# Designing a minibinder for a CHY-type domain

The surface this binder covers on its target, a CHY-type domain-containing protein, is made of short helices and loops, where hydrophobic side chains lie among polar and charged ones. Nothing here is measured in a lab: the structures are predicted, and each effect is judged from a computed assessment of the interface.

Target sequence: MTSPELPAGERPAADRPAAGRPSVTVFGATVDDQTRCVHYRGPLDVVAIRFYCCGEFYPCFRCHADAADHALSVWPRELFDAHALLCGVCRSTLSIAEYQSSDACPSCGTAFNPGCSLHYPLYFGD

Starting binder, 65 residues: SKKNMLKEAVRIFKKLSLSQQKRMIEYVKRMAKISKRNGNYDAYDLLMVLKALFESEYAKKLAQQ

The predicted pose of the binder on its target:
């Protein structure tokens, strides 16, 4: 009954793996199992990002900023083959290069929010 | 558009000296904190993107020195 996660500040989120697949834990204020969060709840907001500074997945930079006790750092371009994105629909990961080249999941075909490209400098270096 | 505003801001920033660039980054950080505190999250998002872009350009200029 209480499956939805509370905000990260109310209890530790680190030990809540997703059911049914080899799990990627998504931290932050998630509101569903497709990685939507309190900040971005649209039908296409189904991507979580692994942050370079800590290696943890969050639904958005605000979720990371609210939880982090460290300075933000971004993925260097040399590492864009890293699987730093999680598709919230199929729970597969994808590389930064794959994410930036398309607004859809390469595994399941679901659309991602194309407006997120404005925020790329918060996650990925040039 | 927001992207055009960011591009123009970066163009102007690139013309600044290293010391001016450092001060501008600190100013943008302060404005982002104020915006978040006031609940203006659209401004906060844009200021944090701008800060990241400025930091990238600053690092490039440092590497040229």
């Amino acid at each position: 009954m209480t499956s939805p996660e509370l905000p990260a500040g109310e209890r530790p989120a680190a030990d809540r793996p997703a059911a049914g697949r080899p799990s990627v834990t998504v931290f932050g204020a998630t509101v569903d199992d497709q990685t939507r969060c309190v900040h971005y709840r649209g039908p296409l907001d189904v991507v979580a990002i692994r942050f370079y500074c800590c290696g943890e997945f969050y639904p958005c930079f605000r979720c990371h900023a609210d939880a982090a006790d460290h300075a933000l750092s971004v993925w260097p371009r040399e590492l864009f083959d890293a699987h730093a994105l999680l598709c919230g629909v199929c729970r597969s990961t994808l590389s930064i290069a794959e994410y930036q080249s398309s607004d859809a999941c390469p595994s399941c075909g679901t659309a991602f929010n194309p407006g997120c490209s404005l925020h790329y400098p918060l996650y990925f270096g040039d | 558009s927001k992207k055009n505003m960011l591009k123009e801001a970066v163009r102007i920033f690139k013309k600044l000296s290293l010391s001016q660039q450092k001060r501008m980054i600190e100013y943008v950080k302060r404005m982002a904190k104020i915006s978040k505190r006031n609940g203006n999250y659209d401004a906060y998002d844009l200021l944090m993107v701008l800060k990241a872009l400025f930091e990238s350009e600053y690092a490039k200029k440092l590497a040229q020195q």

Initially, the binder's third helix makes most of the contacts, with target Tyr40, Phe61, Arg62 and the stretch from His119 to Asp126. Its first helix meets target Ser117 and Leu118, and its second reaches target Asp66. Each round makes substitutions in the current lead, the best binder so far, and is compared with it.

## Round 1

What follows from pairing Lys2→Glu in the first helix with Asp45→Glu in the third?

The pair is predicted to destabilize the complex. Glu45 keeps the hydrogen bond to target Tyr40 and the salt bridge to Arg62, and adds packing on His119. However, binder residues 2 and 3 largely let go of target Ser117 and Leu118. That loosening may be the cost, though neither substitution is tested alone.

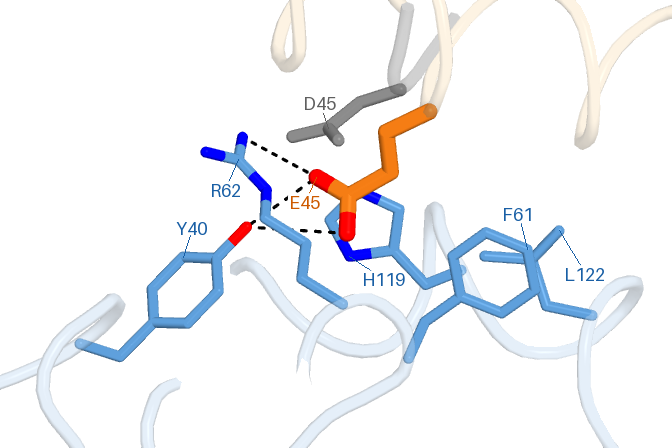
Asp45→Glu near target Tyr40, Arg62 and His119, with the old side chain gray, the new one orange and target residues blue. The close-ups each come from a single predicted structure, whose polar contacts are dashed; the text follows the consensus of the predictions, so the two can differ.

## Round 2

How does Tyr44→Gly, in the third helix, fare?

It is expected to hurt badly. Tyr44 rests against target Phe61, and with glycine the model finds no reliable binding arrangement. Glycine offers no side chain and tends to weaken helices, so either could be responsible.

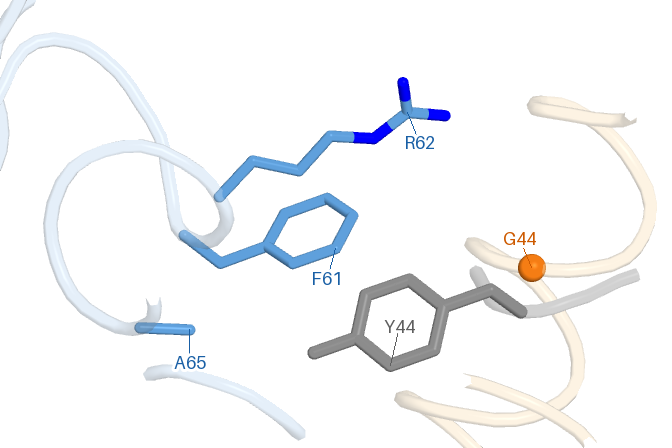
Tyr44→Gly beside target Phe61, Arg62 and Ala65.

## Round 3

And Tyr44→Ser?

This is also predicted to be very damaging, again leaving the binder's placement uncertain. Serine is a poor helix former too, and probably too small to replace the contact with target Phe61.

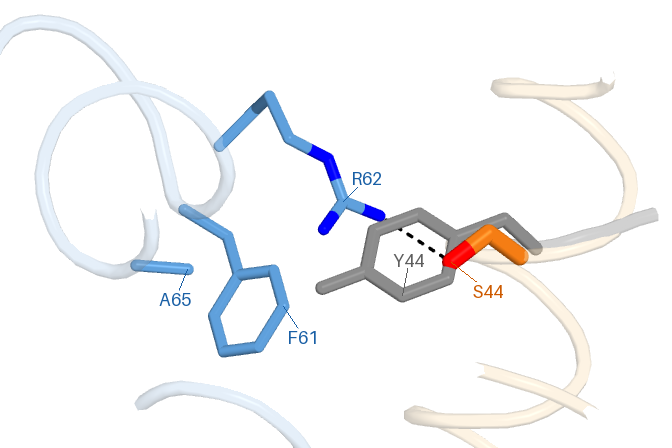
Tyr44→Ser beside target Phe61, Arg62 and Ala65.

## Round 4

What does Lys60→Leu do near the end of the third helix?

It is predicted to diminish binding sharply. Lys60 forms a salt bridge with target Asp126, which leucine cannot do, and no convincing complex emerges. The starting arrangement seems to rely on this charge pair.

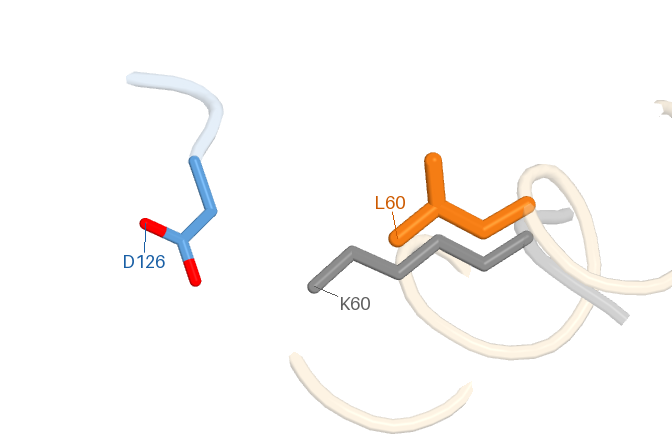
Lys60→Leu near target Asp126.

## Round 5

What comes of Asn38→Leu in the second helix, with Tyr41→Asp and Ser56→Met in the third?

This variant is predicted to bind more tightly and becomes the current lead. Asp41 preserves packing on target Arg62 and adds a salt bridge to it. Met56 trades serine's hydrogen bond to target Asp126 for packing on Pro121, Gly125 and Asp126. Position 38 has no consistent contact either way. Both the charge pairing and the packing could contribute.

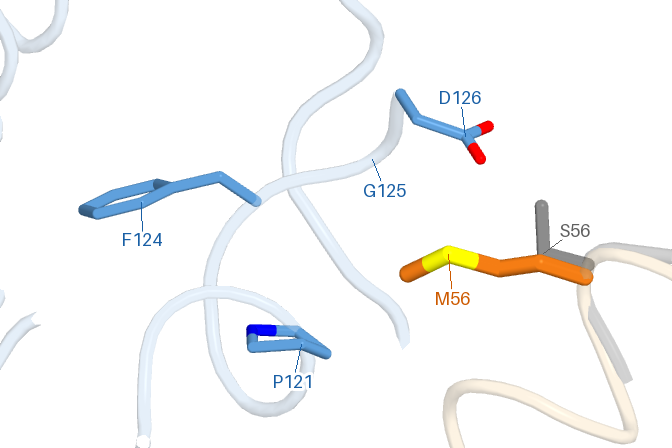
Ser56→Met near target Pro121, Gly125 and Asp126.

## Round 6

What is the effect of Asp45→Gln?

It is predicted to destabilize the complex greatly. Asp45 hydrogen-bonds to target Tyr40, packs against Phe61 and pairs with Arg62, whereas neutral glutamine only grazes His39, Tyr40 and Arg62. The binder shifts, breaking its salt bridges from Lys36 to target Asp66 and from Asp41 to target Arg62. The negative charge appears important.

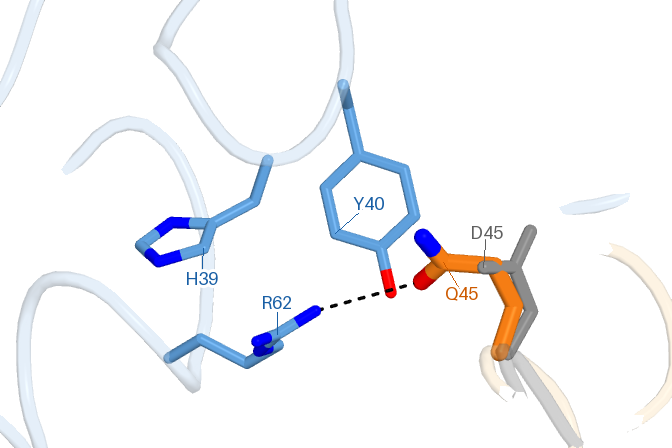
Asp45→Gln near target His39, Tyr40 and Arg62, with the old binder overlaid on the new pose.

## Round 7

How do Asp42→Ser and Asp45→Glu, both in the third helix, fare together?

They are expected to help, and both enter the current lead. The binder repositions, with Glu45 hydrogen-bonding to target Tyr40 and His119. Binder residues 41 and 45 give up their salt bridges to target Arg62, which now hydrogen-bonds to binder Tyr44. Position 42 stays out of steady contact. Since Glu45 also appears in round 1, its value seems to depend on the accompanying sequence.

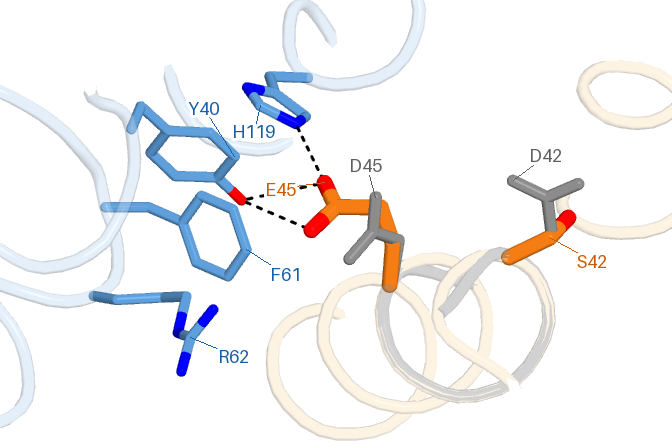
Asp42→Ser and Asp45→Glu with target Tyr40, Arg62 and His119, the old binder overlaid on the new pose.

## Round 8

What happens with Tyr27→Ile in the second helix?

It is predicted to boost binding and is carried forward in the current lead. Neither side chain makes a lasting contact with the target, so the interface does not explain the gain. An effect on the binder's own packing is possible.

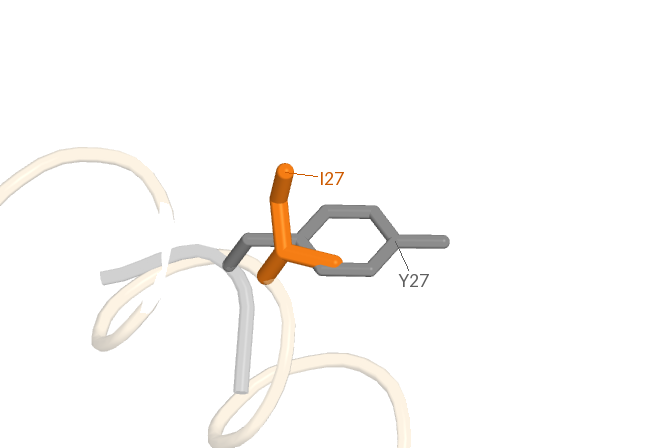
Tyr27→Ile, with no target residue close enough to draw.

## Round 9

Where does Glu45→Lys leave the design?

It is predicted to bind far more weakly, and the model cannot place it with confidence. Glutamate accepts hydrogen bonds from target Tyr40 and His119. Lysine cannot accept them, and would bring positive charge near target Arg62.

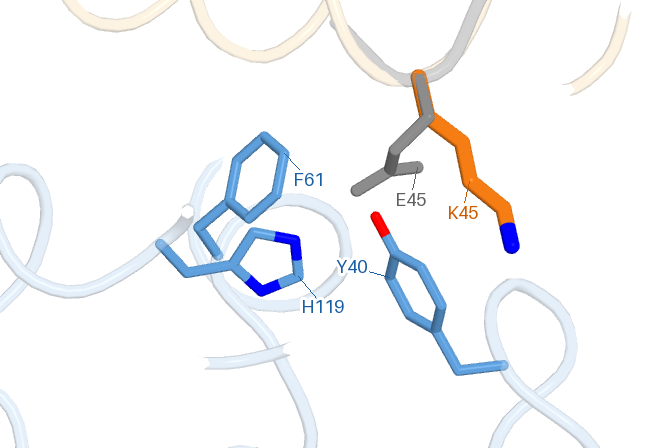
Glu45→Lys near target Tyr40, Phe61 and His119, overlaid on the earlier design's pose.

## Round 10

What about Glu45→Gln?

It is expected to hurt considerably. Glutamine retains the hydrogen bond and packing with target Tyr40 but loses the bond to His119. Because the two side chains are almost the same shape, this is good evidence that the site favors a carboxylate.

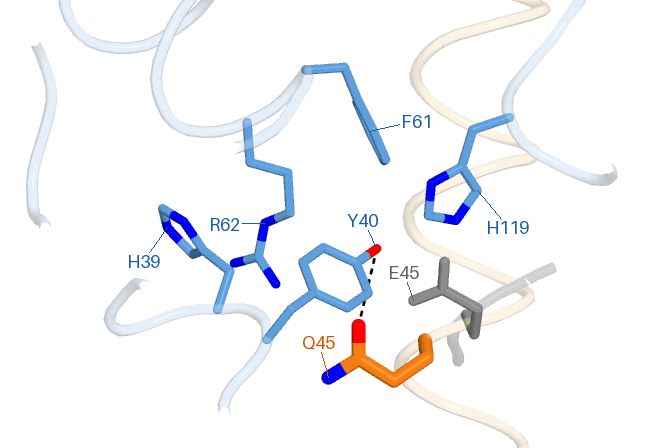
Glu45→Gln among target Tyr40, Arg62 and His119.

## Round 11

What results from combining Lys2→Arg with Met56→His?

The combination is predicted to be highly damaging. In the current lead, Met56 lies against target Leu72 and Val74, while the more polar histidine sits on Pro121 instead. Arg2 loses lysine's faint touch on target Leu118, and binder Leu6 stops packing there. Salt bridges return from binder Lys36 and Asp41, but apparently cannot offset the lost packing.

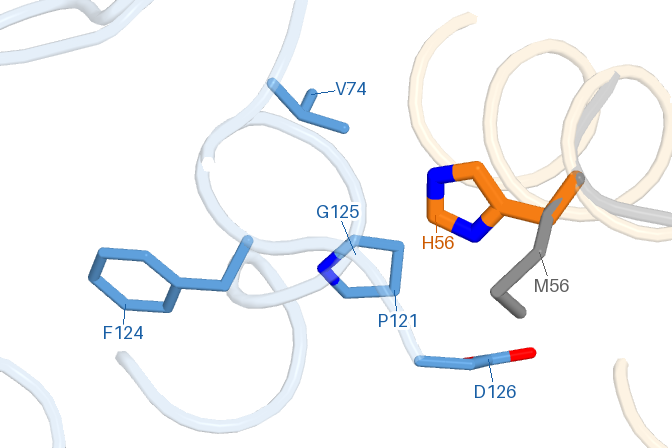
Met56→His near target Val74 and Pro121, with the old binder overlaid on the new pose.

## Round 12

How does the binder respond to Lys3→Ser, Met48→Tyr and Leu53→Trp?

Together they are predicted to diminish binding greatly. Ser3 loses lysine's hold on target Ser117 and Leu118. Tyr48 packs on target Phe61, Ala65 and Leu122, where methionine made little contact, and Trp53 hydrogen-bonds to the backbone of target Pro121 but leaves Leu122. Binder Val49 and Ala52 come off target Phe61, suggesting that the bulky rings disturb their neighbors' fit.

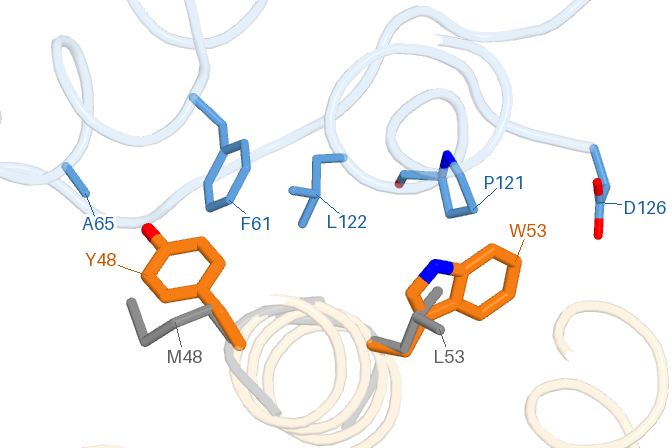
Met48→Tyr and Leu53→Trp near target Phe61, Ala65, Pro121 and Leu122, with the old binder overlaid on the new pose.

## Round 13

What does Ala52→Lys do in the third helix?

It is predicted to destabilize the complex severely. Alanine nestles against target Phe61 and Leu122, whereas lysine reaches toward Val74, and binder Val49 also loses Phe61. A long, charged side chain probably cannot fit this close hydrophobic contact.

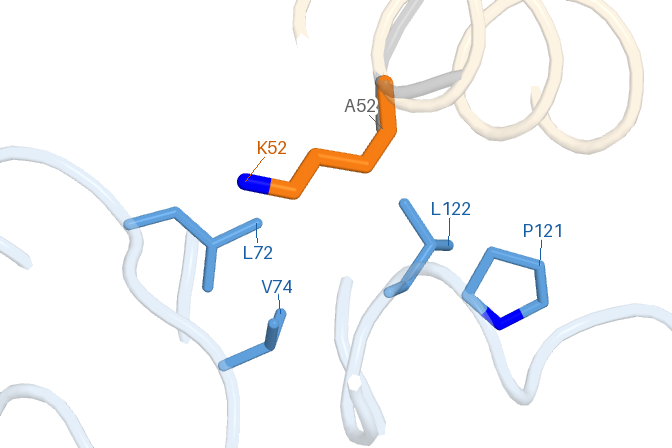
Ala52→Lys near target Leu72, Val74 and Leu122, with the old binder overlaid on the new pose.

## Round 14

What follows from Leu6→Tyr, Leu53→Ala and Ala59→Glu?

The variant is predicted to bind much more weakly, with no dependable docking arrangement. Leu6 normally packs on target Leu118, and Leu53 on Pro121 and Leu122, while Ala59 just brushes Ala71. Replacing the leucines plausibly spoils hydrophobic packing, though the blame cannot be apportioned.

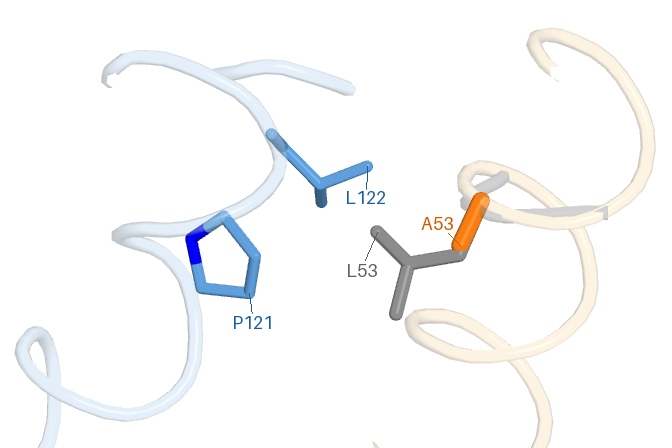
Leu53→Ala near target Pro121 and Leu122, overlaid on the earlier design's pose.

## Round 15

How do Tyr44→Asp and Glu45→Asp fare as a pair?

They are predicted to be tolerated, with about the same result, so the current lead stays. Asp44 replaces tyrosine's hydrogen bond and packing on target Arg62 with a salt bridge. Asp45 keeps the bonds to target Tyr40 and His119 and also pairs with Arg62. In this setting position 44 needs no ring, perhaps because the acids engage the arginine instead.

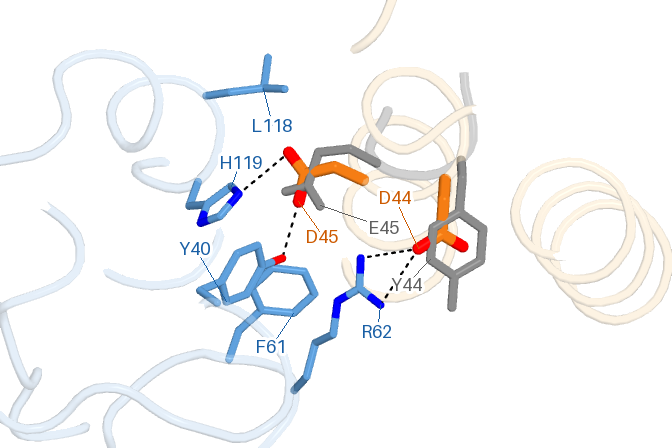
Tyr44→Asp and Glu45→Asp near target Tyr40, Arg62 and His119.

## Round 16

What is the effect of Lys2→Phe, Lys3→Tyr and Ala59→Ser?

The set is expected to hurt. Positions 2 and 59 remain marginal contacts. Tyr3 abandons lysine's partners, target Ser117 and Leu118, to pack on Pro121 and hydrogen-bond to Asp126. That exchange is the likeliest cause, although it is not isolated.

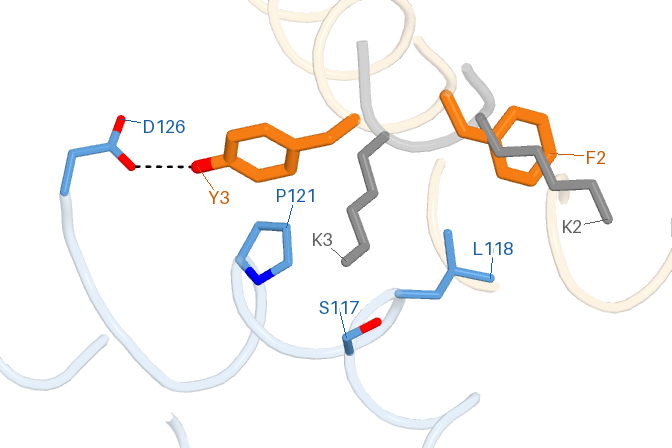
Lys2→Phe and Lys3→Tyr near target Ser117, Leu118, Pro121 and Asp126.

## Round 17

What comes of Lys3→Arg, Glu45→Met and Ala52→Ile?

They are predicted to be severely damaging, and no trustworthy complex forms in the model. Methionine cannot reproduce glutamate's hydrogen bonds to target Tyr40 and His119, and isoleucine may crowd Phe61 and Leu122. Whether arginine could keep lysine's bond to target Ser117 remains unknown.

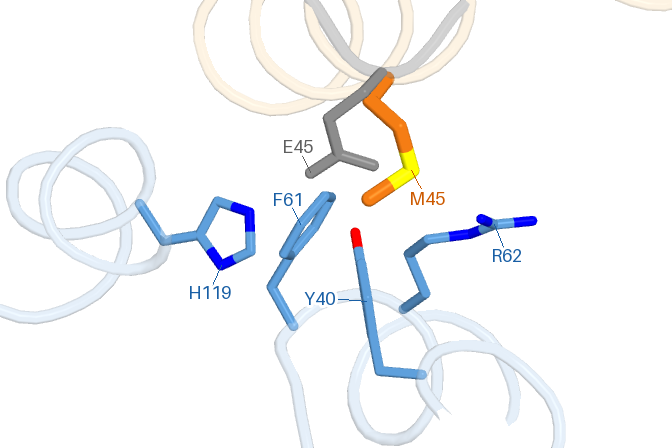
Glu45→Met near target Tyr40, Arg62 and His119, overlaid on the earlier design's pose.

## Round 18

What happens with Glu45→Gln, Met48→Asp and Met56→Tyr?

Binding is predicted to diminish steeply, and the binder's position is unresolved. Round 10 suggests that Gln45 alone could account for the decline. Asp48 may also put charge near target Phe61, and Tyr56 may fit Leu72 and Val74 less well than flexible methionine.

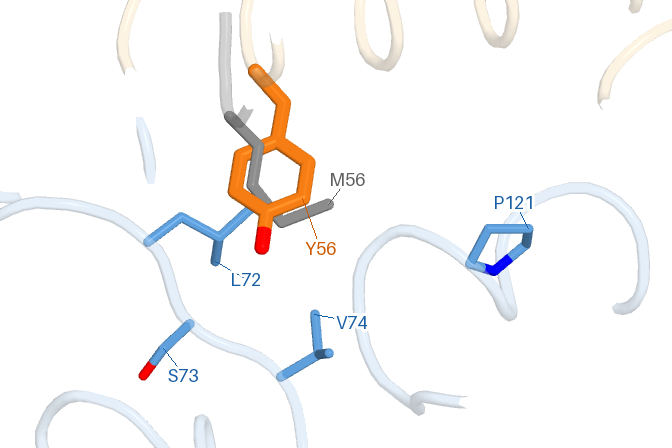
Met56→Tyr near target Leu72, Val74 and Pro121.

## Round 19

How do Leu46→Glu and Val49→Ser, both in the third helix, fare?

They are predicted to destabilize the complex greatly, leaving no well-defined binding mode. Leu46 packs on target Leu118 and Val49 on Phe61. Charged or polar replacements presumably make poor partners for these hydrophobic side chains.

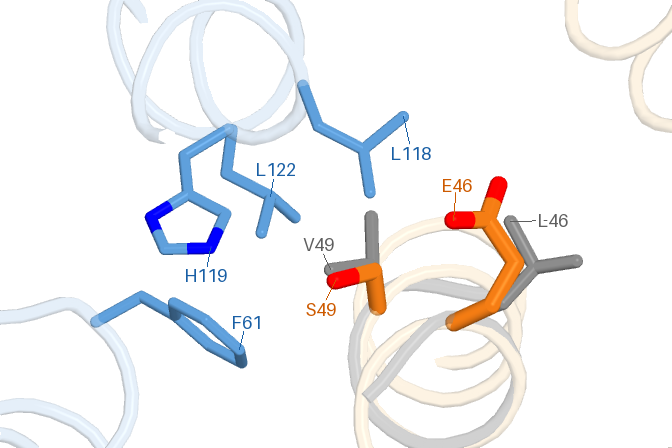
Leu46→Glu and Val49→Ser near target Phe61 and Leu118, overlaid on the earlier design's pose.

## The best design and what the target favors

The best design is the lead from round 8, carrying Tyr27→Ile, Asn38→Leu, Tyr41→Asp, Asp42→Ser, Asp45→Glu and Ser56→Met. It is predicted to bind far more tightly than the start, with a confidently modelled interface.

Final sequence: SKKNMLKEAVRIFKKLSLSQQKRMIEIVKRMAKISKRLGNDSAYELLMVLKALFEMEYAKKLAQQ

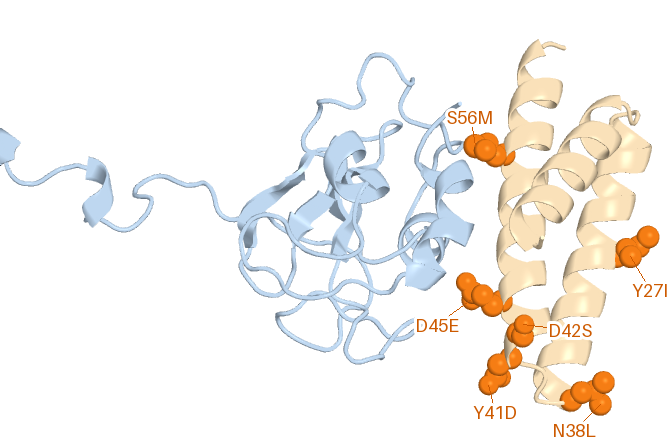
The final complex, with the target pale blue, the binder pale orange and side chains that differ from the start as orange spheres.

The predictions favor an acid at binder position 45, hydrogen-bonding to target Tyr40 and His119. Beside it, position 44 does best engaging target Arg62, through tyrosine or, alongside Asp45, aspartate.

They also favor a close-fitting hydrophobic face: binder Val49 and a small Ala52 on target Phe61, Leu53 on target Pro121 and Leu122, and Met56 on target Leu72 and Val74. Binder Leu6 and Leu46 cover target Leu118, while Lys3 hydrogen-bonds to target Ser117. Apart from position 52, support for these choices comes from combined substitutions and is less certain. Binder Lys60 matters in the starting arrangement, although it is not among the final contacts.

The predictions argue against neutral or positive residues at binder position 45, glycine or serine at 44, and added charge, polarity or bulk on the hydrophobic face. Extra salt bridges are not expected to make up for losing that fit.